Mutating an antibody Fv against a BrnT family toxin

The starting design is an antibody Fv that sits across the strands and loops of a BrnT family toxin from Caulobacterales, making contact mostly through VH. All structures and interface effects described here are computed predictions rather than measurements.

Target sequence: MKVGFDPGKDASNRAKHGLSLADADLGDWKAAFIALDDRRDYGEFRWYAYLPIDGRVHVAIYTERGDVTWMISLRRANAREVRKYDELRRR

Starting design: VH: EVQLVESGGGLVQPGGSLRLSCAASGFTFGSANMHWVRQAPGKGLEWVAYINIFFGITYYADSVKGRFTISADTSKNTAYLQMNSLRAEDTAVYYCARDIESRGGGDFGMEYWGQGTLVTVSS VL: DIQMTQSPSSLSASVGDRVTITCRASQSIYIYLAWYQQKPGKAPKLLIYSTSKLASGVPSRFSGSRSGTDFTLTISSLQPEDFATYYCQQSSSSNTRTFGQGTKVEIK

Structure prediction before any mutation:
């Protein structure tokens, strides 16, 4: 996949969460659960994903710009979010 | 295979209420975006309501706002349309539909539809 | 609210004809337009989304294009199974969806 991001936001994400926005490319997107984030009018469509990276669920927020996945933030999921991910996997 | 099955339609008097159900299978319900769309006899399609199940966000057409409520029960994989204060102009076939499972990219469209359920509002 | 105006409201055509249906949005909707086909007594079927992307299983004789707020559905060579009513639908905002009034394609 093509991953893009603002370098300033990447530096901020590294400082705050210990993760590069580029790490989204290492994610298992086939196992991700992706939701449209229409909680606000962001002036663009935004996506909220539970994304496994190295077997650990993360929260990815992104937009699409052409064929580029434009990352906004990336952090590890908390215990509640992991439980919700597990619930969404249940069939 | 993705399936959507509507139920709960019927004959109701003006001012009455009905609850429609949309039983879903074959996809992850809890992250889906779902719609109700209606079609009056001999008329075109009219969007009625939307739910983002993941966040619980809902939107309504102005014609039904305040009278209809869309909801979802993820434990039953079922979406609902509660219709109150029904009027003759609400007479229609009601379809539930699921949006494309976009992985991003702004790809939108009602990809899967149920068979429809008829609601008749008449004295 | 965004209004979607389809034209024509109906047309007659023969098998093999090139058919063009247009839909105009009352304001910019960028590329967020879908086309649906509906046969009597059946649910609508998604044909095209994002202006020009074919939905799964849709024949390549269907295509979509955009010029500003004008959108076009084209059937390059009409087949017997293509006689139906066609609807456009905008998705430019999560809080509204608007269908055009429909275009009935009939056999000549």
């Amino acid at each position: 996949m093509k991953v893009g991001f603002d370098p300033g936001k990447d530096a901020s994400n590294r400082a705050k969460h210990g993760l590069s926005l580029a790490d989204a490319d290492l994610g298992d997107w086939k196992a991700a659960f992706i939701a449209l984030d229409d909680r606000r009018d962001y002036g663009e469509f935004r996506w909220y994903a539970y994304l496994p990276i190295d077997g650990r669920v993360h929260v990815a927020i992104y937009t699409e710009r052409g064929d580029v996945t434009w990352m906004i933030s990336l952090r590890r999921a908390n215990a509640r979010e992991v439980r919700k991910y597990d619930e969404l996997r249940r069939r | 295979e993705v399936q959507l099955v509507e139920s709960g339609g019927g004959l109701v008097q003006p001012g009455g209420s009905l609850r429609l159900s949309c039983a879903a299978s074959g996809f992850t319900f809890g992250s889906a975006n779902m719609h109700w769309v209606r079609q009056a006899p001999g008329k075109g399609l009219e969007w009625v309501a939307y739910i983002n199940i993941f966040f619980g966000i809902t939107y309504y057409a102005d014609s039904v706002k305040g009278r209809f409520t869309i909801s979802a029960d993820t434990s039953k994989n079922t979406a609902y349309l509660q219709m109150n204060s029904l009027r003759a102009e609400d007479t229609a076939v009601y379809y539930c539909a699921r949006d494309i499972e976009s992985r991003g990219g702004g790809d939108f469209g009602m990809e899967y539809w149920g068979q429809g359920t008829l609601v008749t509002v008449s004295s | 609210d965004i209004q979607m105006t389809q034209s024509p409201s109906s047309l007659s055509a023969s098998v093999g004809d090139r058919v063009t249906i247009t839909c105009r949005a009352s304001q910019s909707i960028y590329i967020y337009l879908a086309w649906y086909q509906q046969k009597p007594g059946k649910a609508p079927k998604l044909l095209i989304y994002s202006t020009s992307k074919l939905a799964s299983g849709v024949p390549s004789r269907f295509s979509g294009s955009r010029s500003g707020t004008d959108f076009t559905l084209t059937i390059s060579s009409l087949q017997p199974e293509d006689f139906a009513t066609y609807y456009c639908q905008q998705s430019s905002s999560s809080n509204t969806r608007t269908f055009g009034q429909g275009t009935k394609v009939e056999i000549k």

Numbering runs sequentially along each chain, and residues without a VH or VL label belong to the target. In CDR-H2, VH Y50 and VH N52 hydrogen bond to D38, and VH N52 also bonds to the L36 backbone. VH F54 lies against A35, Y48, Y50 and L88, while VH F55 and VH I57 cover the loop around R39. Elsewhere, VH T28 meets F33, VH F108 rests on L36, F45 and W47, and VL Y32 leans on F45. Each round mutates the best design so far, called the incumbent.

What happens when VL Y32D replaces a ring with an acid? The mutation is predicted to be very harmful. The tyrosine lies against F45, and without it no reliable pose emerges. A short, charged side chain is probably a poor partner for that phenyl ring.

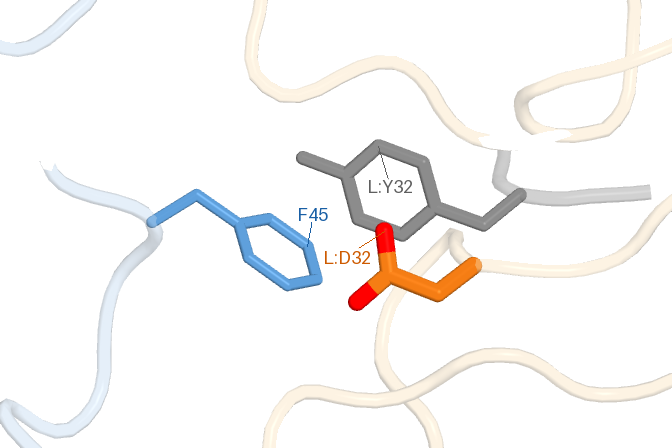
VL Y32D is shown beside F45, with the old side chain gray, the new one orange and the target blue. In every panel, a dashed line is a polar contact in that particular model; some don't hold up in repeat predictions, and the text doesn't count them.

How do VH T28I and VH F54I fare together? They are computed to be strongly unfavorable. The original residues cover F33 and the hydrophobic patch around Y48, but the mutant cannot be placed with confidence, so neither mutation can be singled out.

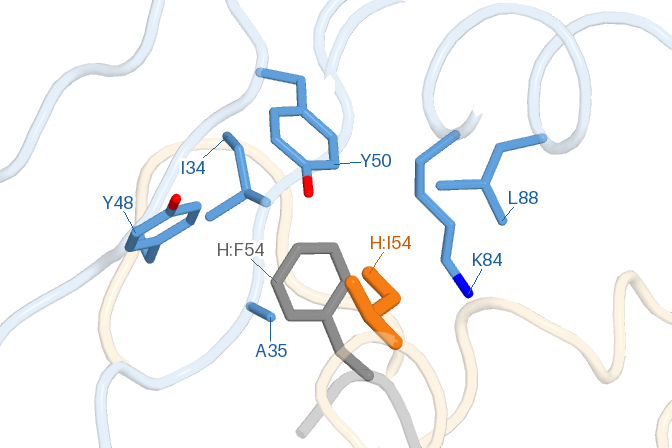
VH F54I is shown with target A35, Y48, Y50 and L88.

What about VH T28F with VH F54V? This pair is also predicted to be very harmful, and the pose is again uncertain. Isoleucine and valine both branch near the backbone and may fill the space of VH F54 poorly, although the accompanying mutations could be responsible.

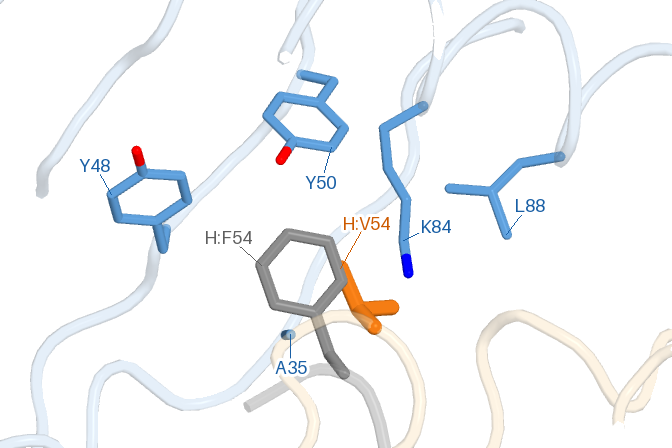
VH F54V appears among target A35, Y48, Y50 and L88.

What does VH G104R do in CDR-H3? It is computed to be favorable and joins the incumbent. The glycine only grazes W47, Y62 and E64, whereas the arginine lies against M1 and W29 and makes a backbone hydrogen bond with Y62. VL S93 also gains E44, while VH S102 leaves W47. The benefit plausibly comes from reaching new surface, since no salt bridge appears.

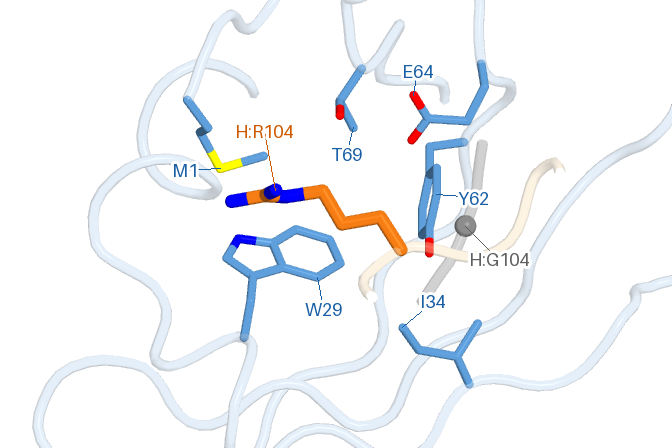
VH G104R is shown near target M1, W29 and Y62, with the old binder laid onto the new pose.

What follows from combining VH R104M and VH F108Q? The result is computed to be highly unfavorable. Methionine keeps the arginine's contacts and adds T69, but glutamine gives up L36 and F45 and only brushes W47. The pose shifts, breaking the bonds from VH Y50 to D38 and from VH N52 to L36. Loss of the aromatic ring is the likelier cause, though it is not tested alone.

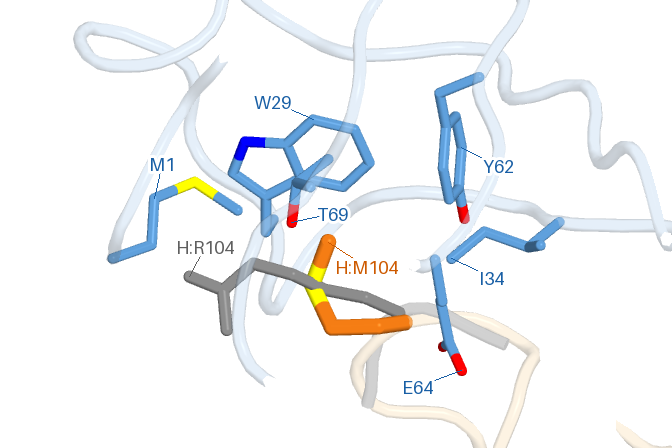
VH R104M appears with target M1, W29, Y62 and T69.

How does CDR-L3 respond to VL S93P? The mutation is predicted to be very harmful. Serine touches E44 and F45, while proline meets L36, F45 and W47 in a shifted pose. VH N52 switches its backbone partner from L36 to I34, and VH Y50 loses D38. The new hydrophobic contact apparently cannot repay that rearrangement.

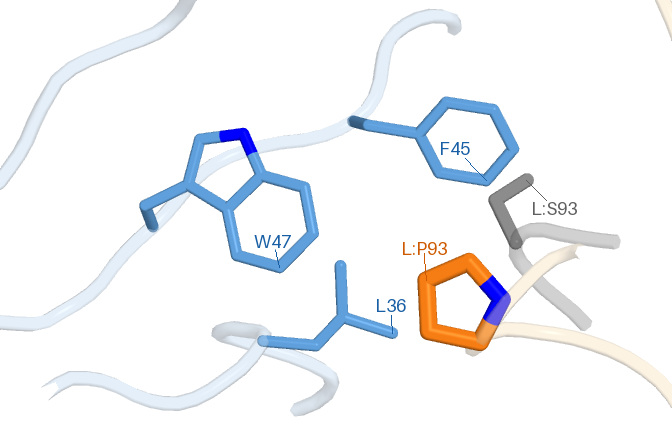
VL S93P is shown near target L36, F45 and W47, with the old binder laid onto the new pose.

What comes of VH N33W with VL Y32W? Together they are computed to be strongly unfavorable. VH W33 makes fuller contact with L36 than the asparagine does, VL W32 stays on F45, and VL S93 loses E44. These modest differences do not explain so large a setback.

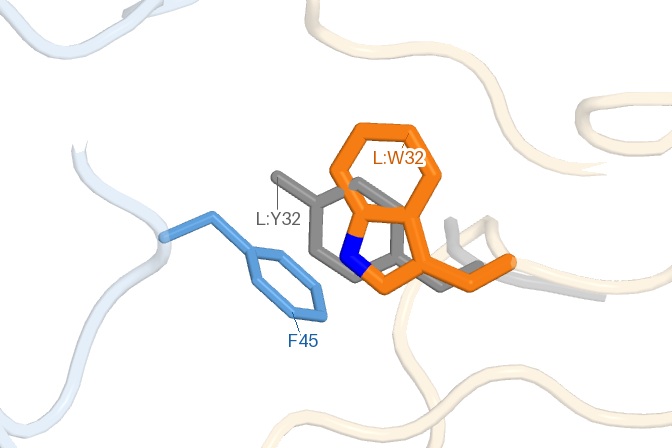
VL Y32W appears beside target F45.

How do VH G30W and VH F55L turn out? They are predicted to be very harmful, leaving no dependable pose. In the incumbent, the glycine skims L88 and the phenylalanine covers D37, R39 and Y48. Either crowding by tryptophan or loss of the ring could be responsible.

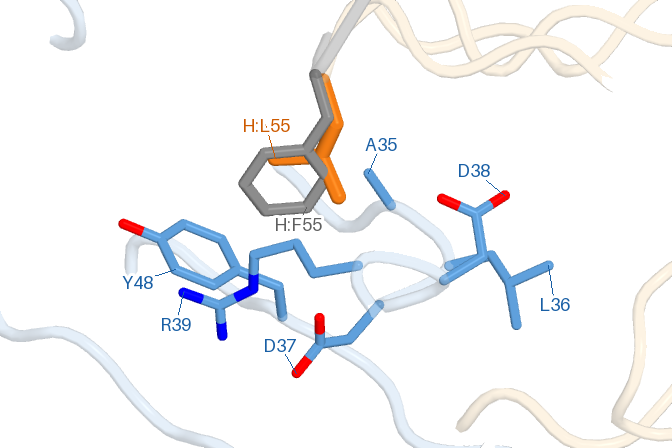
VH F55L is shown with target D37, D38, R39 and Y48.

What is the effect of VL S93R? It is computed to be unfavorable, though less so than proline. Arginine keeps E44 and F45, adds G43 and forms a salt bridge with D41. Yet VH Y50 again loses D38, and VH N52 again trades L36 for I34, suggesting that the original hydrogen bonds matter more than the new charge pair.

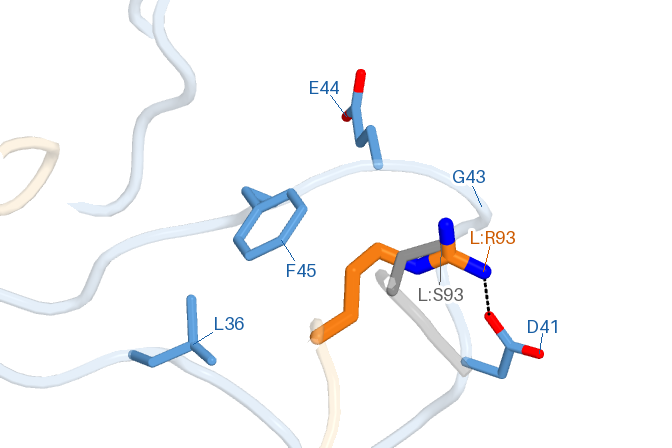
VL S93R appears with target D41, G43, E44 and F45.

What if VH R103W accompanies VL S92R? The pair is predicted to be very harmful. Both positions stay on the fringe, the first near W29 and I34 and the second near F45. VL S94 gains D38 and VL S93 loses E44, but the contacts offer no clear explanation.

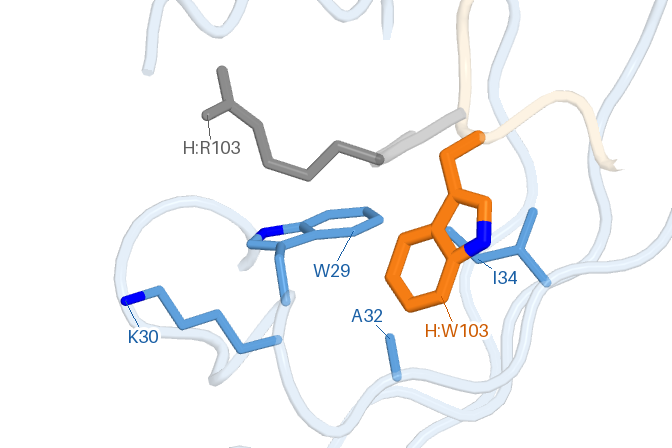
VH R103W is shown near target W29, K30 and I34.

Where do VH F55R and VH G106I lead? This round is computed to be strongly unfavorable. Isoleucine settles against W47, which glycine only skims, but VH R104 loses its bond to Y62. VH R55 hydrogen bonds to Y48 while bringing a positive charge close to R39, where a neutral ring lay. Repulsion may therefore contribute.

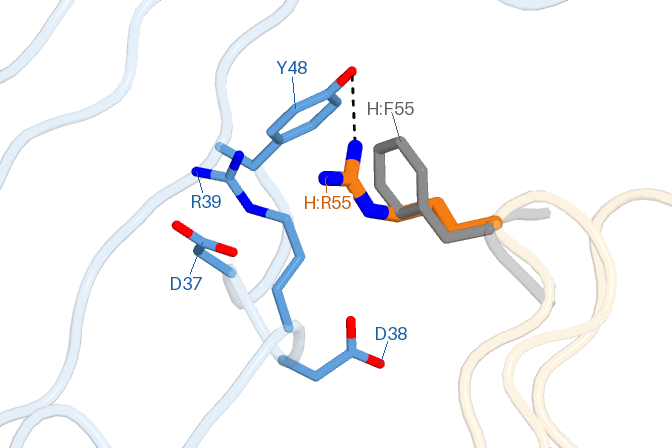
VH F55R appears near target R39 and Y48, with the old binder laid onto the new pose.

What results from VH S31I with VH F54L? The pair is predicted to be helpful, and both mutations enter the incumbent. Leucine keeps A35, Y48 and Y50 but releases L88, which isoleucine now covers more fully than serine did. VH Y50 also rests against D38, while VH F55 leaves D37. The new aliphatic residues seem to share the hydrophobic patch, so neither earns the credit alone.

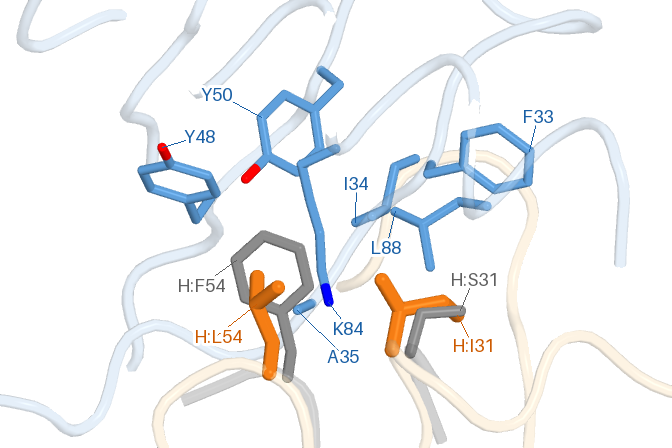
VH F54L and VH S31I are shown with target F33, A35, Y48, Y50 and L88.

How does VH T28D affect this incumbent? It is computed to be highly unfavorable. Threonine now touches both F33 and L88, whereas aspartate keeps only F33, and a backbone hydrogen bond between VH T74 and R91 disappears. A charge probably suits these nonpolar neighbors badly.

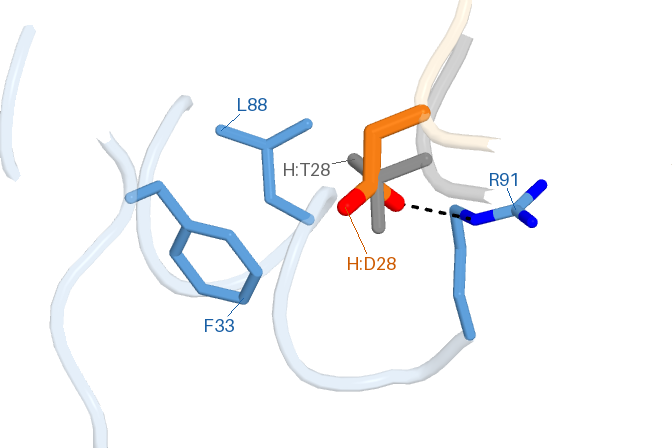
VH T28D appears with target F33, L88 and R91.

And VH T28V? It is predicted to be harmless but brings no clear gain, so threonine stays. Valine has a similar shape and keeps F33 and L88, suggesting that the hydroxyl is dispensable.

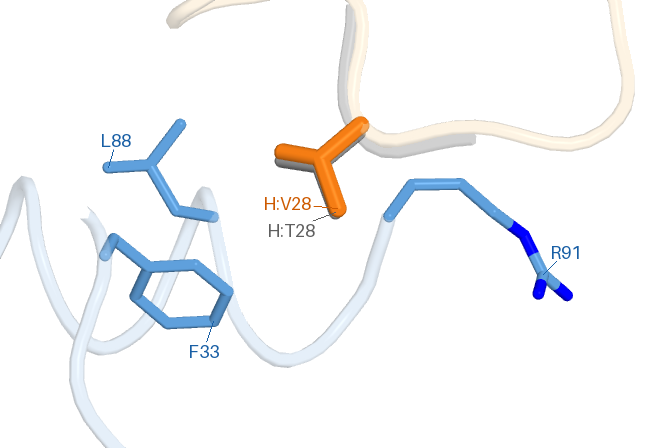
VH T28V is shown with target F33, L88 and R91.

What do VH N33S and VH S102W do together? They are computed to be favorable, and both are carried forward. VH S33 gives up a faint touch on L36. VH W102 replaces a serine that has no lasting contact and spreads over I34, A35, L36 and W47, while VH I31 gains I34 and A35. The broad ring plausibly suits this nonpolar strand surface, though its contribution is not isolated.

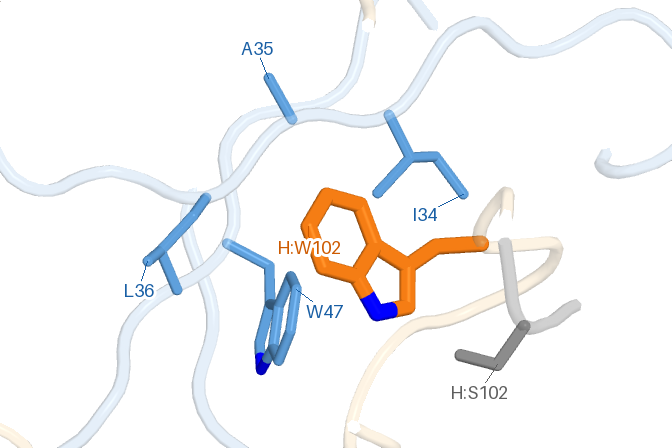
VH S102W appears with target I34, A35, L36 and W47.

What happens when VH N52S shortens a polar side chain? The mutation is predicted to be very harmful. Asparagine hydrogen bonds to D38 and the L36 backbone, while serine hardly reaches either. Polarity alone seems insufficient without the length to bridge them.

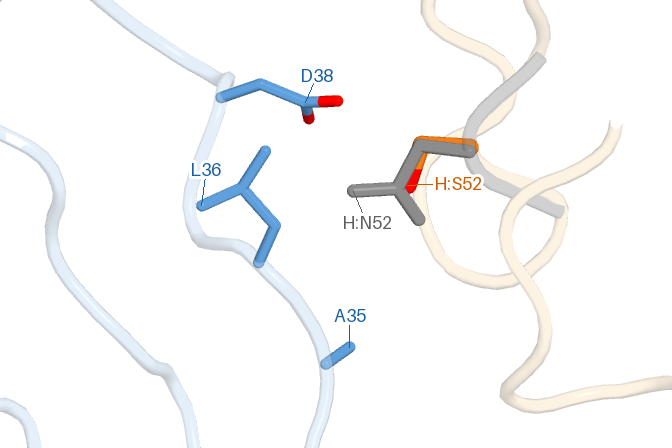
VH N52S is shown with target A35, L36 and D38.

How do VH G105E and VH G106K fare? They are computed to be unfavorable. Both glycines lightly touch W47 and E64. Lysine lies against those residues without a salt bridge, glutamate finds no steady partner, and VH R104 loses its bond to Y62. The glycines may permit a loop shape that supports that bond.

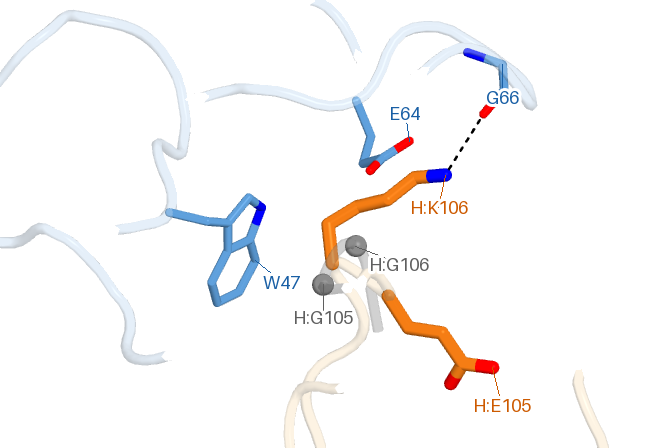
VH G106K and VH G105E appear with target W47, E64 and G66.

The best design overall carries VH S31I, VH N33S, VH F54L, VH S102W and VH G104R, with VL unchanged. It is computed to be far more favorable than the start, and its interface is predicted with confidence.

Final design: VH: EVQLVESGGGLVQPGGSLRLSCAASGFTFGIASMHWVRQAPGKGLEWVAYINILFGITYYADSVKGRFTISADTSKNTAYLQMNSLRAEDTAVYYCARDIEWRRGGDFGMEYWGQGTLVTVSS VL: DIQMTQSPSSLSASVGDRVTITCRASQSIYIYLAWYQQKPGKAPKLLIYSTSKLASGVPSRFSGSRSGTDFTLTISSLQPEDFATYYCQQSSSSNTRTFGQGTKVEIK

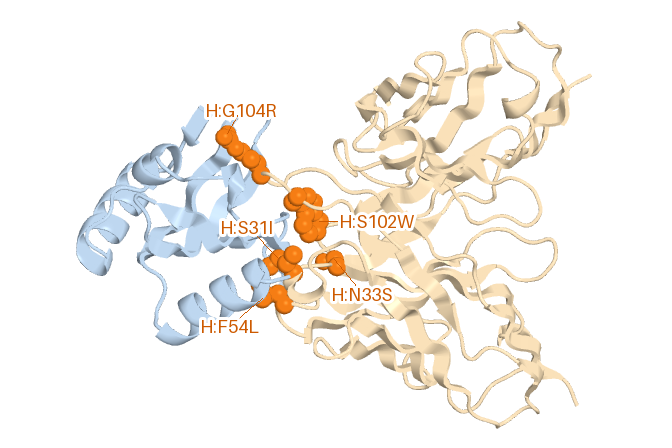
The final complex is shown with the target pale blue, the binder pale orange and the mutated side chains as orange spheres.

Against this target, the predictions favor broad hydrophobic coverage of the strands. That means aliphatic VH I31 and VH L54 around A35, Y48 and L88, aromatic VH W102 and VH F108 around L36 and W47, and a small uncharged residue at VH position 28. They also favor VH R104 reaching M1 and W29, and VH Y50 and VH N52 holding the hydrogen bonds around D38 and L36. VH F55, VL Y32 and VL S93 are best retained. The predictions argue against acids beside F33 or F45 and, less certainly, against a positive charge near R39, isoleucine or valine at VH position 54, and replacing VH G106. New contacts are not expected to help when they cost the CDR-H2 hydrogen bonds.